# Designing a minibinder against a Rhodobacterales aldolase

An exposed methionine stands out on this Rhodobacterales aldolase, offering a flexible, hydrophobic side chain for a binder to gather around. Small alanines lie beside it on the same helix, charged residues border the patch, and a nearby loop offers backbone for hydrogen bonding.

Target sequence: MIHDPPLNAPNGAQVYVLRPRDTLRVDPVPIAQMVDALGEIGAEEAICLKLEDLTRHMRRICDFHNACDFEGLATRARSVVDLGDCIGLPLLAKVARDVVISVRNSDDMAVAATVARLTRIADVALFEVGNMQDQGA

Starting binder sequence: SEEEALADILIAAIEALAKRKKIKISDEIIRAARKFAIKLFSRGLTRGGRESLKEIVEAFLKKLGLKEEVKDNIDRIVNLLWQELKDDDYVVD

Backbone model:
Amino acid sequence: MIHDPPLNAPNGAQVYVLRPRDTLRVDPVPIAQMVDALGEIGAEEAICLKLEDLTRHMRRICDFHNACDFEGLATRARSVVDLGDCIGLPLLAKVARDVVISVRNSDDMAVAATVARLTRIADVALFEVGNMQDQGA
Amino acid sequence: SEEEALADILIAAIEALAKRKKIKISDEIIRAARKFAIKLFSRGLTRGGRESLKEIVEAFLKKLGLKEEVKDNIDRIVNLLWQELKDDDYVVD
């Protein structure tokens, strides 16, 4: 008969536990400040322009990475950092920052991995923020 | 899903490493490898530590016949995957 505890001894302090989770956290403060300053319609227009900028930055990031132009890649990633902070998407800004760090470290594997992450997060951000504006309409 | 996110990271890392080592991998093999990675993460990712994650990466690389070719980079690959789990709030103390 087996009566051992069902749980292994911990492999150190940290483990991963999957939970159903696929929404991007939004800091509502930057968007609320836009609404306060510009009104709801003005804020919607400003956010649309930011989303167009994000789309262009991500296209250039992909092109620069494919061309192995890591300086151009980092420049565009820094723009995405600013954009993420501006529209209240801290994970977008964080992952864009990791791209910049990976380029600074000359770590081609980390650059590829973080660009892949950034692409996924940017796609989610475009969908999530687009939904918020559609509900406003 | 997290499994797809981790698979995309793993594939991106392998493609970069293959390029540096001048190993050519067809688009068909990359797509099959991605599906296999998703299956491995789906099976093994419910709960585990860093060593469990490393075992998944090693199984993936062994299946692709790349384990010896990239053995010195396995810990770096695991670190990239672990960072994704941390950023997505799946790592607990």

Every structure and binding effect described here comes from computation, and none from measurement.

The starting design is a helical minibinder of 93 residues. Its first and fourth helices cover the target helix running from that methionine, Met109, to Arg120. An internal binder loop and the binder's tail pair with the backbone of the target loop from Val15 to Leu18. Each variant is compared with the reference, meaning the best design so far, which at first is the starting design.

## Aspartate 87 to threonine

What happens when binder aspartate 87, in the fourth helix, becomes threonine?

Prediction: Binding is reduced in the model. The aspartate forms salt bridges with target Lys94 and Arg117, although it also sits near the like charge of target Asp98. Neutral threonine loses both bridges and only grazes target Leu91 and Arg117. Lost charge pairing may contribute, as may the poor fit of a beta-branched residue in a helix.

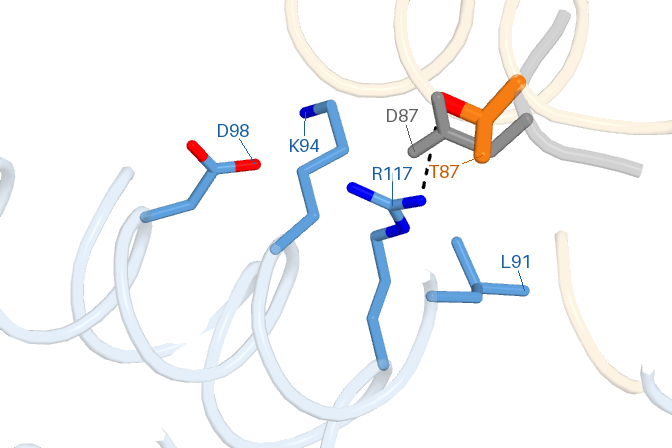
Aspartate 87 to threonine, with the old side chain gray, the new one orange, and target Leu91, Lys94, Asp98 and Arg117 blue. Only one of the repeated predictions is pictured each time, with dashes for its possible hydrogen bonds; some don't hold up in repeat predictions, and the text doesn't count them.

## Alanine 16 to valine

How does the binder respond to changing alanine 16 to valine in its first helix?

Prediction: The computed binding is essentially unchanged. Alanine lightly touches target Asp108, Met109 and Ala112, while the larger valine rests against Asp108 and Met109. Binder Ile77 loses its own contact with Met109, so the packing may simply be redistributed.

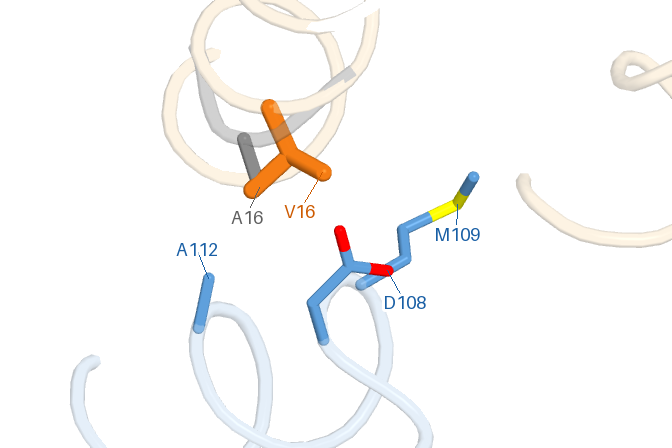
Alanine 16 to valine, beside target Asp108, Met109 and Ala112.

## Alanine 5 to threonine

What follows from mutating alanine 5 to threonine, near the start of the binder's first helix?

Prediction: The mutation is expected to be tolerated, with no clear gain. Threonine keeps alanine's packing against target Arg120 and adds a hydrogen bond to it. Such a bond competes with water, which may explain its small value.

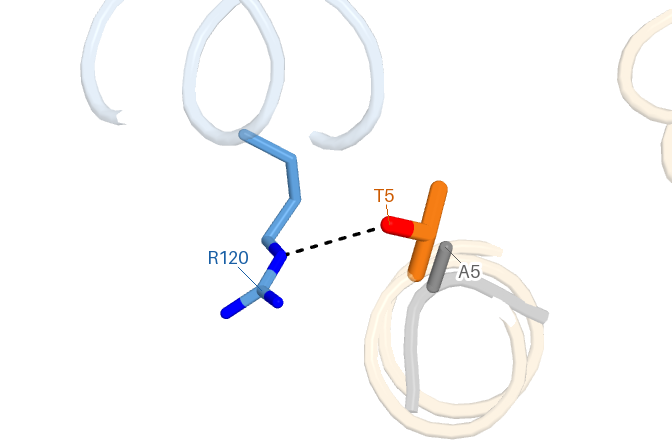
Alanine 5 to threonine, beside target Arg120.

## Arginine 34 to alanine

What is the effect of changing arginine 34 to alanine in the binder's second helix?

Prediction: The variant is about level with the reference in silico. Alanine removes a positive charge near target Arg120 and makes no lasting contact itself. Any relief from repulsion may be offset elsewhere, since binder Asp8, Leu45 and Val92 each lose some packing.

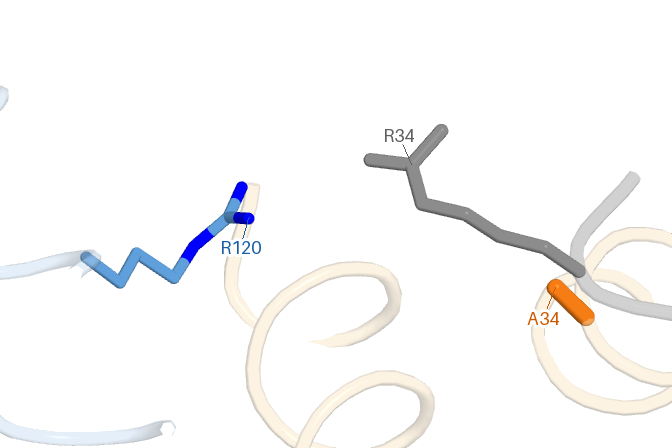
Arginine 34 to alanine, shown with target Arg120.

## Lysine 19 to methionine

How does the design fare when lysine 19 becomes methionine in the binder's first helix?

Prediction: Modelled binding stays about the same. Lysine only brushes target Cys68, and methionine finds no steady partner, so this position appears to contribute little.

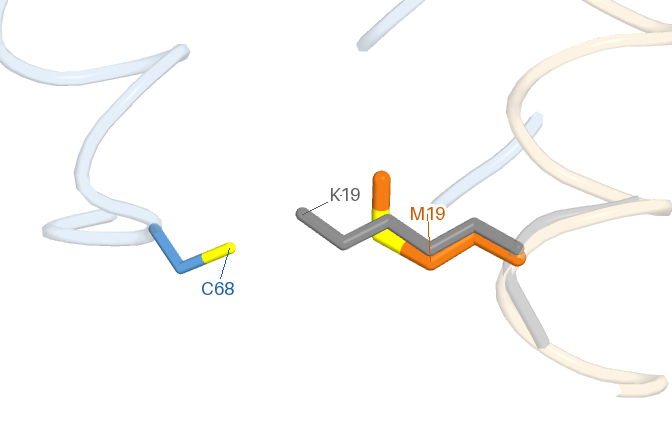
Lysine 19 to methionine, near target Cys68.

## Isoleucine 9 to glutamate

What happens on changing isoleucine 9 to glutamate, midway along the binder's first helix?

Prediction: The computed effect is strongly negative. Isoleucine lies against target Arg117. Glutamate contacts target Ala116 and Arg117 and forms a salt bridge with Arg120, but the binder shifts. Binder Asp8 loses its packing and salt bridge with Arg120, and binder Ala13 leaves target Met109. The new bridge thus replaces an existing one, and a charge is probably costly in a spot suited to a hydrocarbon.

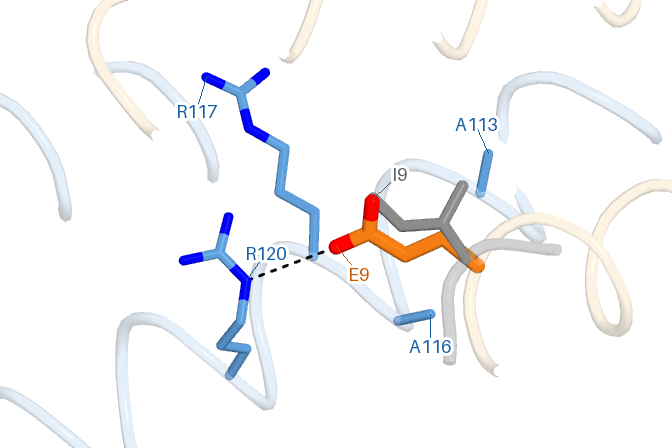
Isoleucine 9 to glutamate, with target Ala113, Ala116, Arg117 and Arg120.

## Valine 91 to serine

What does mutating valine 91 to serine do in the binder's tail?

Prediction: It is neutral in the model. Valine leans on target Gln14, whereas the small, polar serine makes only glancing contacts with target Val15, Tyr16, Val17 and Arg19. Hydrophobic packing at this position seems dispensable.

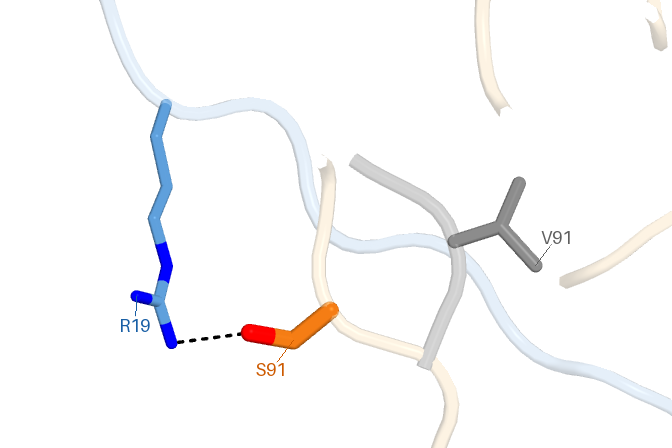
Valine 91 to serine near target Arg19, with the old binder laid onto the new pose.

## Aspartate 89 to glycine

How does changing aspartate 89 to glycine, also in the binder's tail, play out?

Prediction: The expected binding is about unchanged. Aspartate makes a backbone hydrogen bond to target Arg19 and a salt bridge with Arg21, while glycine merely skims target Pro20. The pose moves, and binder Glu2 and Leu45 lose packing as binder Tyr90 and Val91 gain some. The tail may be adaptable enough to compensate.

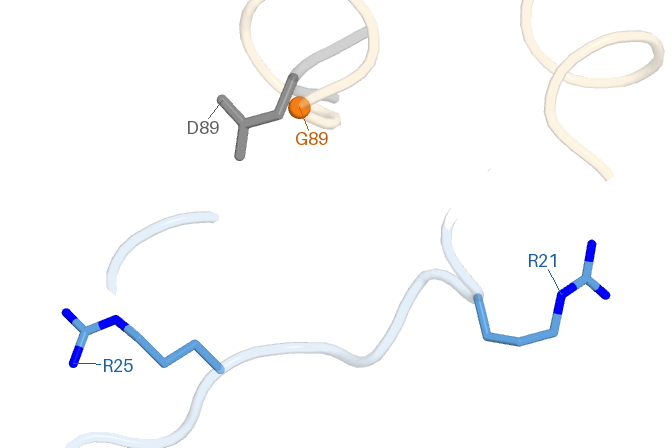
Aspartate 89 to glycine, with target Arg21 and Arg25.

## Alanine 5 to tyrosine

What is the result of changing alanine 5 to tyrosine in the binder's first helix?

Prediction: The variant comes out far behind in silico. Tyrosine still lies against target Arg120, but the binder is displaced. Binder Asp8 loses its packing and salt bridge with Arg120, while binder Glu2 leaves target Leu18 and pairs with that arginine. Since threonine is tolerated here, the aromatic ring is probably too bulky.

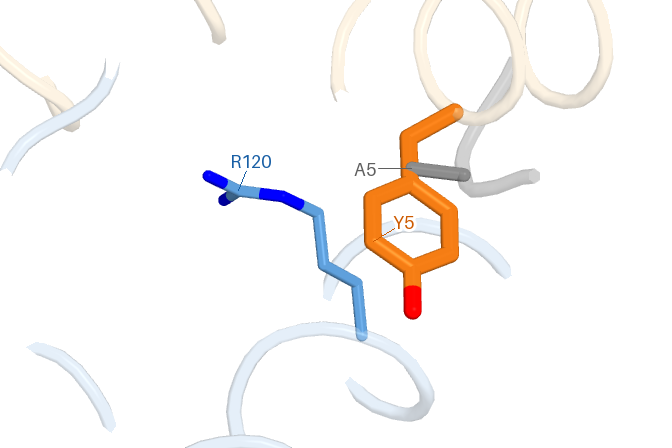
Alanine 5 to tyrosine, beside target Arg120.

## Tryptophan 82 to tyrosine

What happens when tryptophan 82 becomes tyrosine in the binder's fourth helix?

Prediction: The swap is tolerated in the model, with little net change. Tryptophan spreads over target Gln14, Val15 and Tyr16, whereas tyrosine holds no stable contact. The pose also shifts, and binder Glu2 and Leu45 lose their packing on the target loop. The contacts do not explain why these losses cost so little.

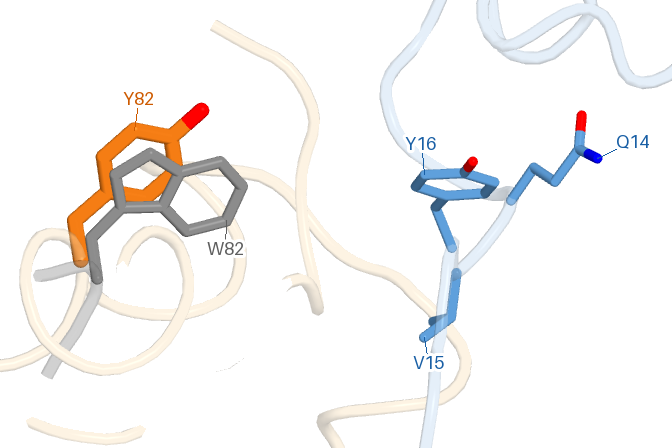
Tryptophan 82 to tyrosine, with target Gln14, Val15 and Tyr16.

## Alanine 13 to valine

How does the design respond to changing alanine 13 to valine in the binder's first helix?

Prediction: This variant outperforms the reference in silico. Alanine rests on target Met109 alone, while valine keeps that contact and also reaches target Ala113. Its additional methyl groups plausibly fill space over the hydrophobic patch. Val13 is carried forward in the new reference.

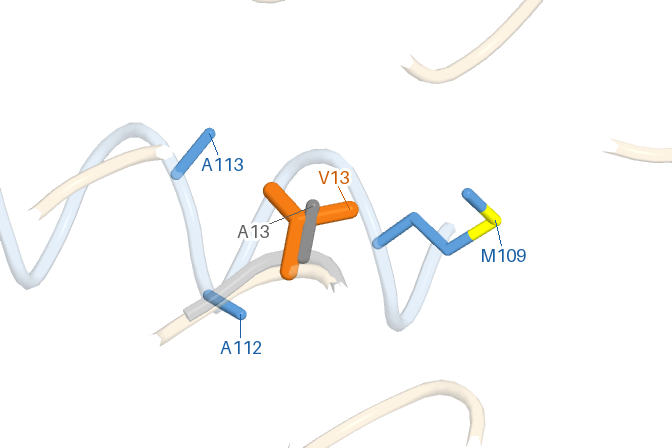
Alanine 13 to valine, with target Met109, Ala112 and Ala113.

## Tyrosine 90 to phenylalanine

What comes of changing tyrosine 90 to phenylalanine in the binder's tail?

Prediction: Computed binding is much the same as for the Val13 reference. Tyrosine packs along target Val17, Leu18, Arg19 and Arg21, with hydrogen bonds to the backbone of Val17 and Arg19. Phenylalanine lacks only the hydroxyl, yet keeps no steady contact. That loss leaves the neutral result unexplained.

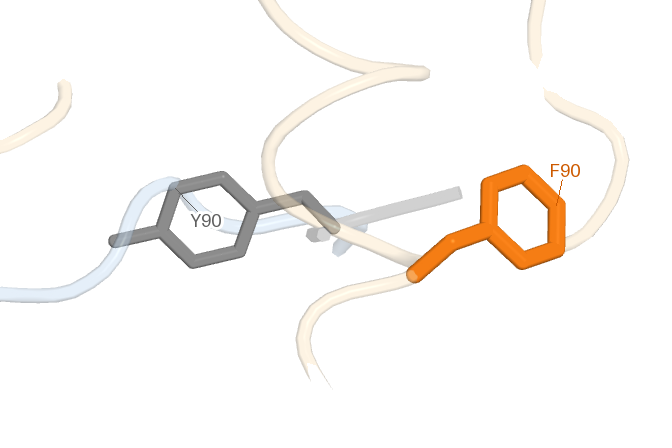
Tyrosine 90 to phenylalanine, with the old binder laid onto the new pose and no target residue close enough to draw.

## Alanine 12 to glycine

What is the effect of mutating alanine 12 to glycine in the binder's first helix?

Prediction: There is no clear change in modelled binding. Alanine's methyl group sits on target Ala112, which glycine hardly reaches. This small contact appears to matter little on its own.

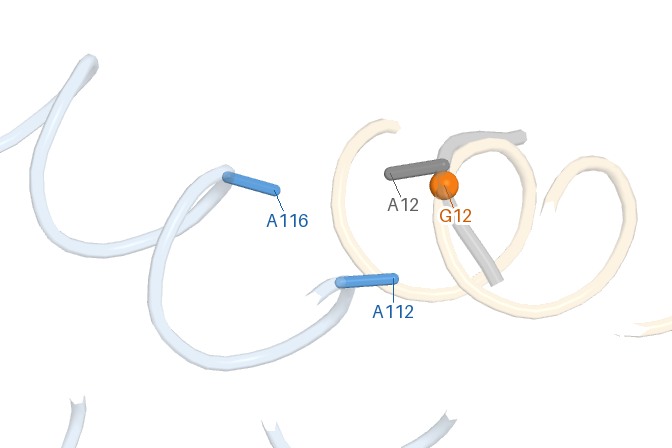
Alanine 12 to glycine, beside target Ala112 and Ala116.

## Aspartate 87 to asparagine

How does the binder fare when aspartate 87, in its fourth helix, becomes asparagine?

Prediction: It roughly ties with the reference in silico. The salt bridges to target Lys94 and Arg117 disappear, along with the like charge near Asp98. In a shifted pose, asparagine makes a backbone hydrogen bond to Arg117. Charge therefore seems optional here, and threonine's setback more likely involves its shape or its lack of a replacement bond.

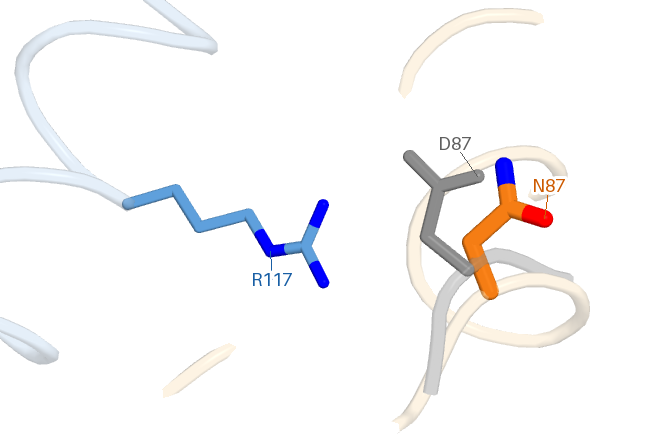
Aspartate 87 to asparagine near target Arg117, with the old binder laid onto the new pose.

## Arginine 76 to lysine

What follows from changing arginine 76 to lysine in the binder's fourth helix?

Prediction: The computed binding is improved. Both residues form a salt bridge with target Asp107 and lie against Met109, a site that suits a positive tip on a hydrocarbon stem. Elsewhere, binder Asp88 loses a bridge to target Arg117, so the contacts do not account for the gain. Lys76 joins Val13 in the reference.

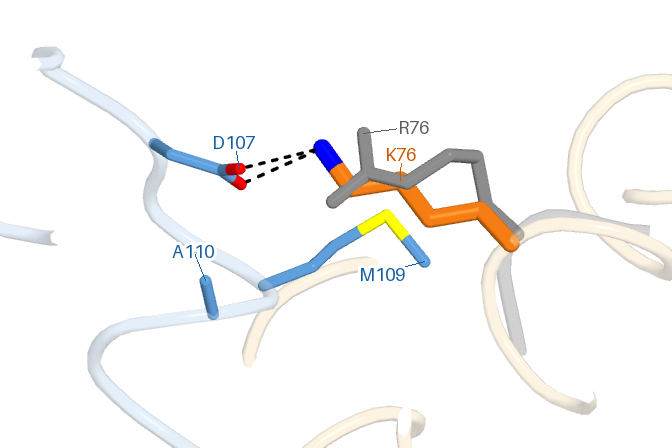
Arginine 76 to lysine, with target Asp107, Met109 and Ala110.

## Isoleucine 56 to glutamate

What happens on mutating isoleucine 56 to glutamate in the binder's third helix?

Prediction: The mutation is expected to be severely damaging. Isoleucine only grazes target Tyr16, and glutamate has no lasting target contact. The pose nevertheless changes, separating binder Val13 from target Met109 and binder Trp82 from target Gln14, despite some new packing elsewhere. Isoleucine may support the binder's own hydrophobic core, which a charge would disturb.

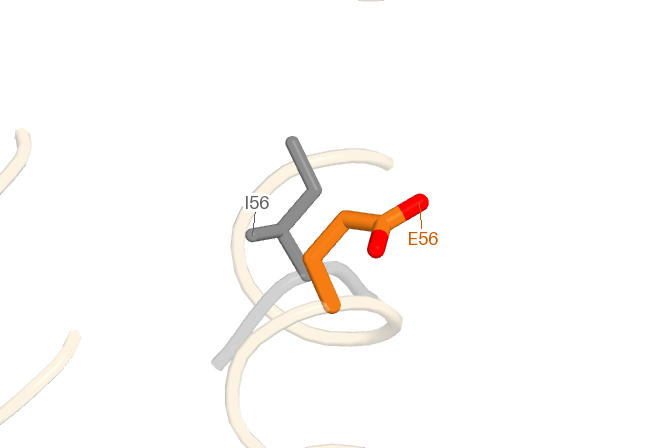
Isoleucine 56 to glutamate, with the old binder laid onto the new pose and no target residue near enough to show.

## Tryptophan 82 to phenylalanine

What does changing tryptophan 82 to phenylalanine do in the binder's fourth helix?

Prediction: The variant underperforms in silico. Phenylalanine gives up tryptophan's packing on target Gln14, Val15 and Tyr16. Binder Tyr90 also loses its hydrogen bond to target Arg19, and binder Asp87 its packing on target Arg117. Tyrosine at position 82 loses the same direct contacts yet is tolerated, so ring size alone is not the explanation. A polar group on the ring may matter, or the difference may reflect the changed reference.

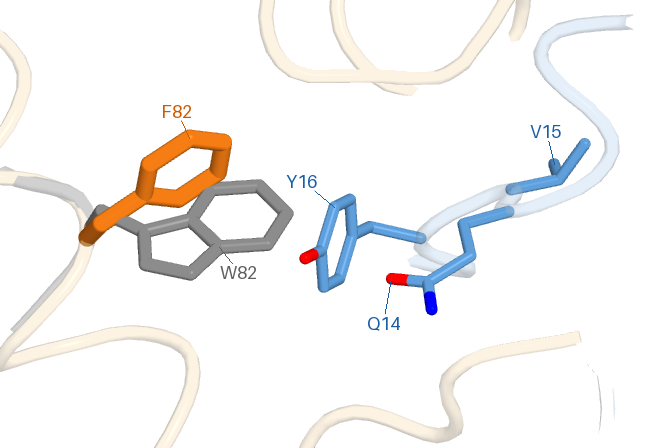
Tryptophan 82 to phenylalanine, with target Gln14, Val15 and Tyr16.

## Isoleucine 9 to leucine

How does changing isoleucine 9 to leucine in the binder's first helix turn out?

Prediction: The modelled effect is negative. In this reference, isoleucine touches both target Ala113 and Arg117, while leucine keeps only Ala113. Nearby salt bridges rearrange, with binder Glu84 replacing Asp8 at target Arg120. Because the two side chains are the same size, the position of the branch probably matters.

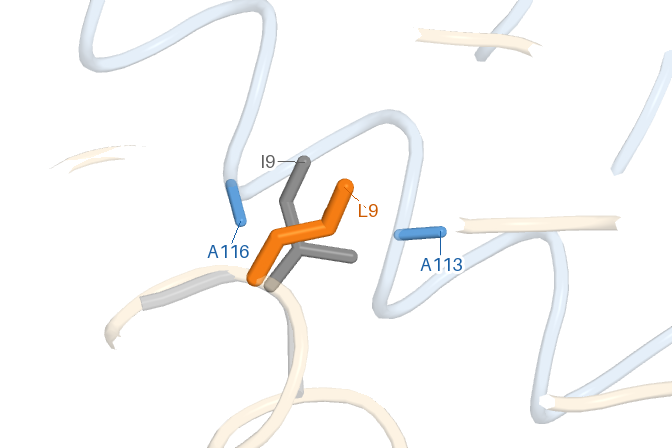
Isoleucine 9 to leucine near target Ala113 and Ala116, with the old binder laid onto the new pose.

## The resulting design

The best design overall carries alanine 13 to valine and arginine 76 to lysine. It comes out ahead of the starting design in the prediction, and its interface is modelled with confidence.

Final sequence: SEEEALADILIAVIEALAKRKKIKISDEIIRAARKFAIKLFSRGLTRGGRESLKEIVEAFLKKLGLKEEVKDNIDKIVNLLWQELKDDDYVVD

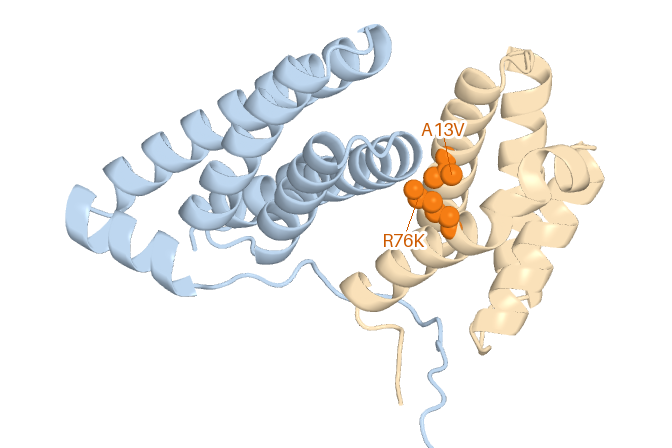
The whole final complex, with the target pale blue, the binder pale orange, and binder Val13 and Lys76 as orange spheres.

## What does this target want from a binder?

The predictions favor closely fitted hydrophobic side chains over target Met109 and Ala113. On the binder, that means valine over alanine at position 13 and isoleucine over leucine or glutamate at position 9, with Leu17 and Leu80 completing the modelled patch. At the charged rim, they favor lysine over arginine at binder position 76, opposite target Asp107. Acidic binder residues face target Arg117 and Arg120, and a small side chain at binder position 5 appears to preserve that arrangement.

Along the target loop, the model shows backbone pairing by binder Thr46, Gly48, Tyr90 and Val92, although single mutations at positions 89 to 91 make little difference. Tryptophan at binder position 82 covers this loop, with tyrosine tolerated and phenylalanine disfavored. The predictions also argue against threonine at binder position 87, and most strongly against a bulky ring at position 5 or glutamate in place of Ile9 or Ile56.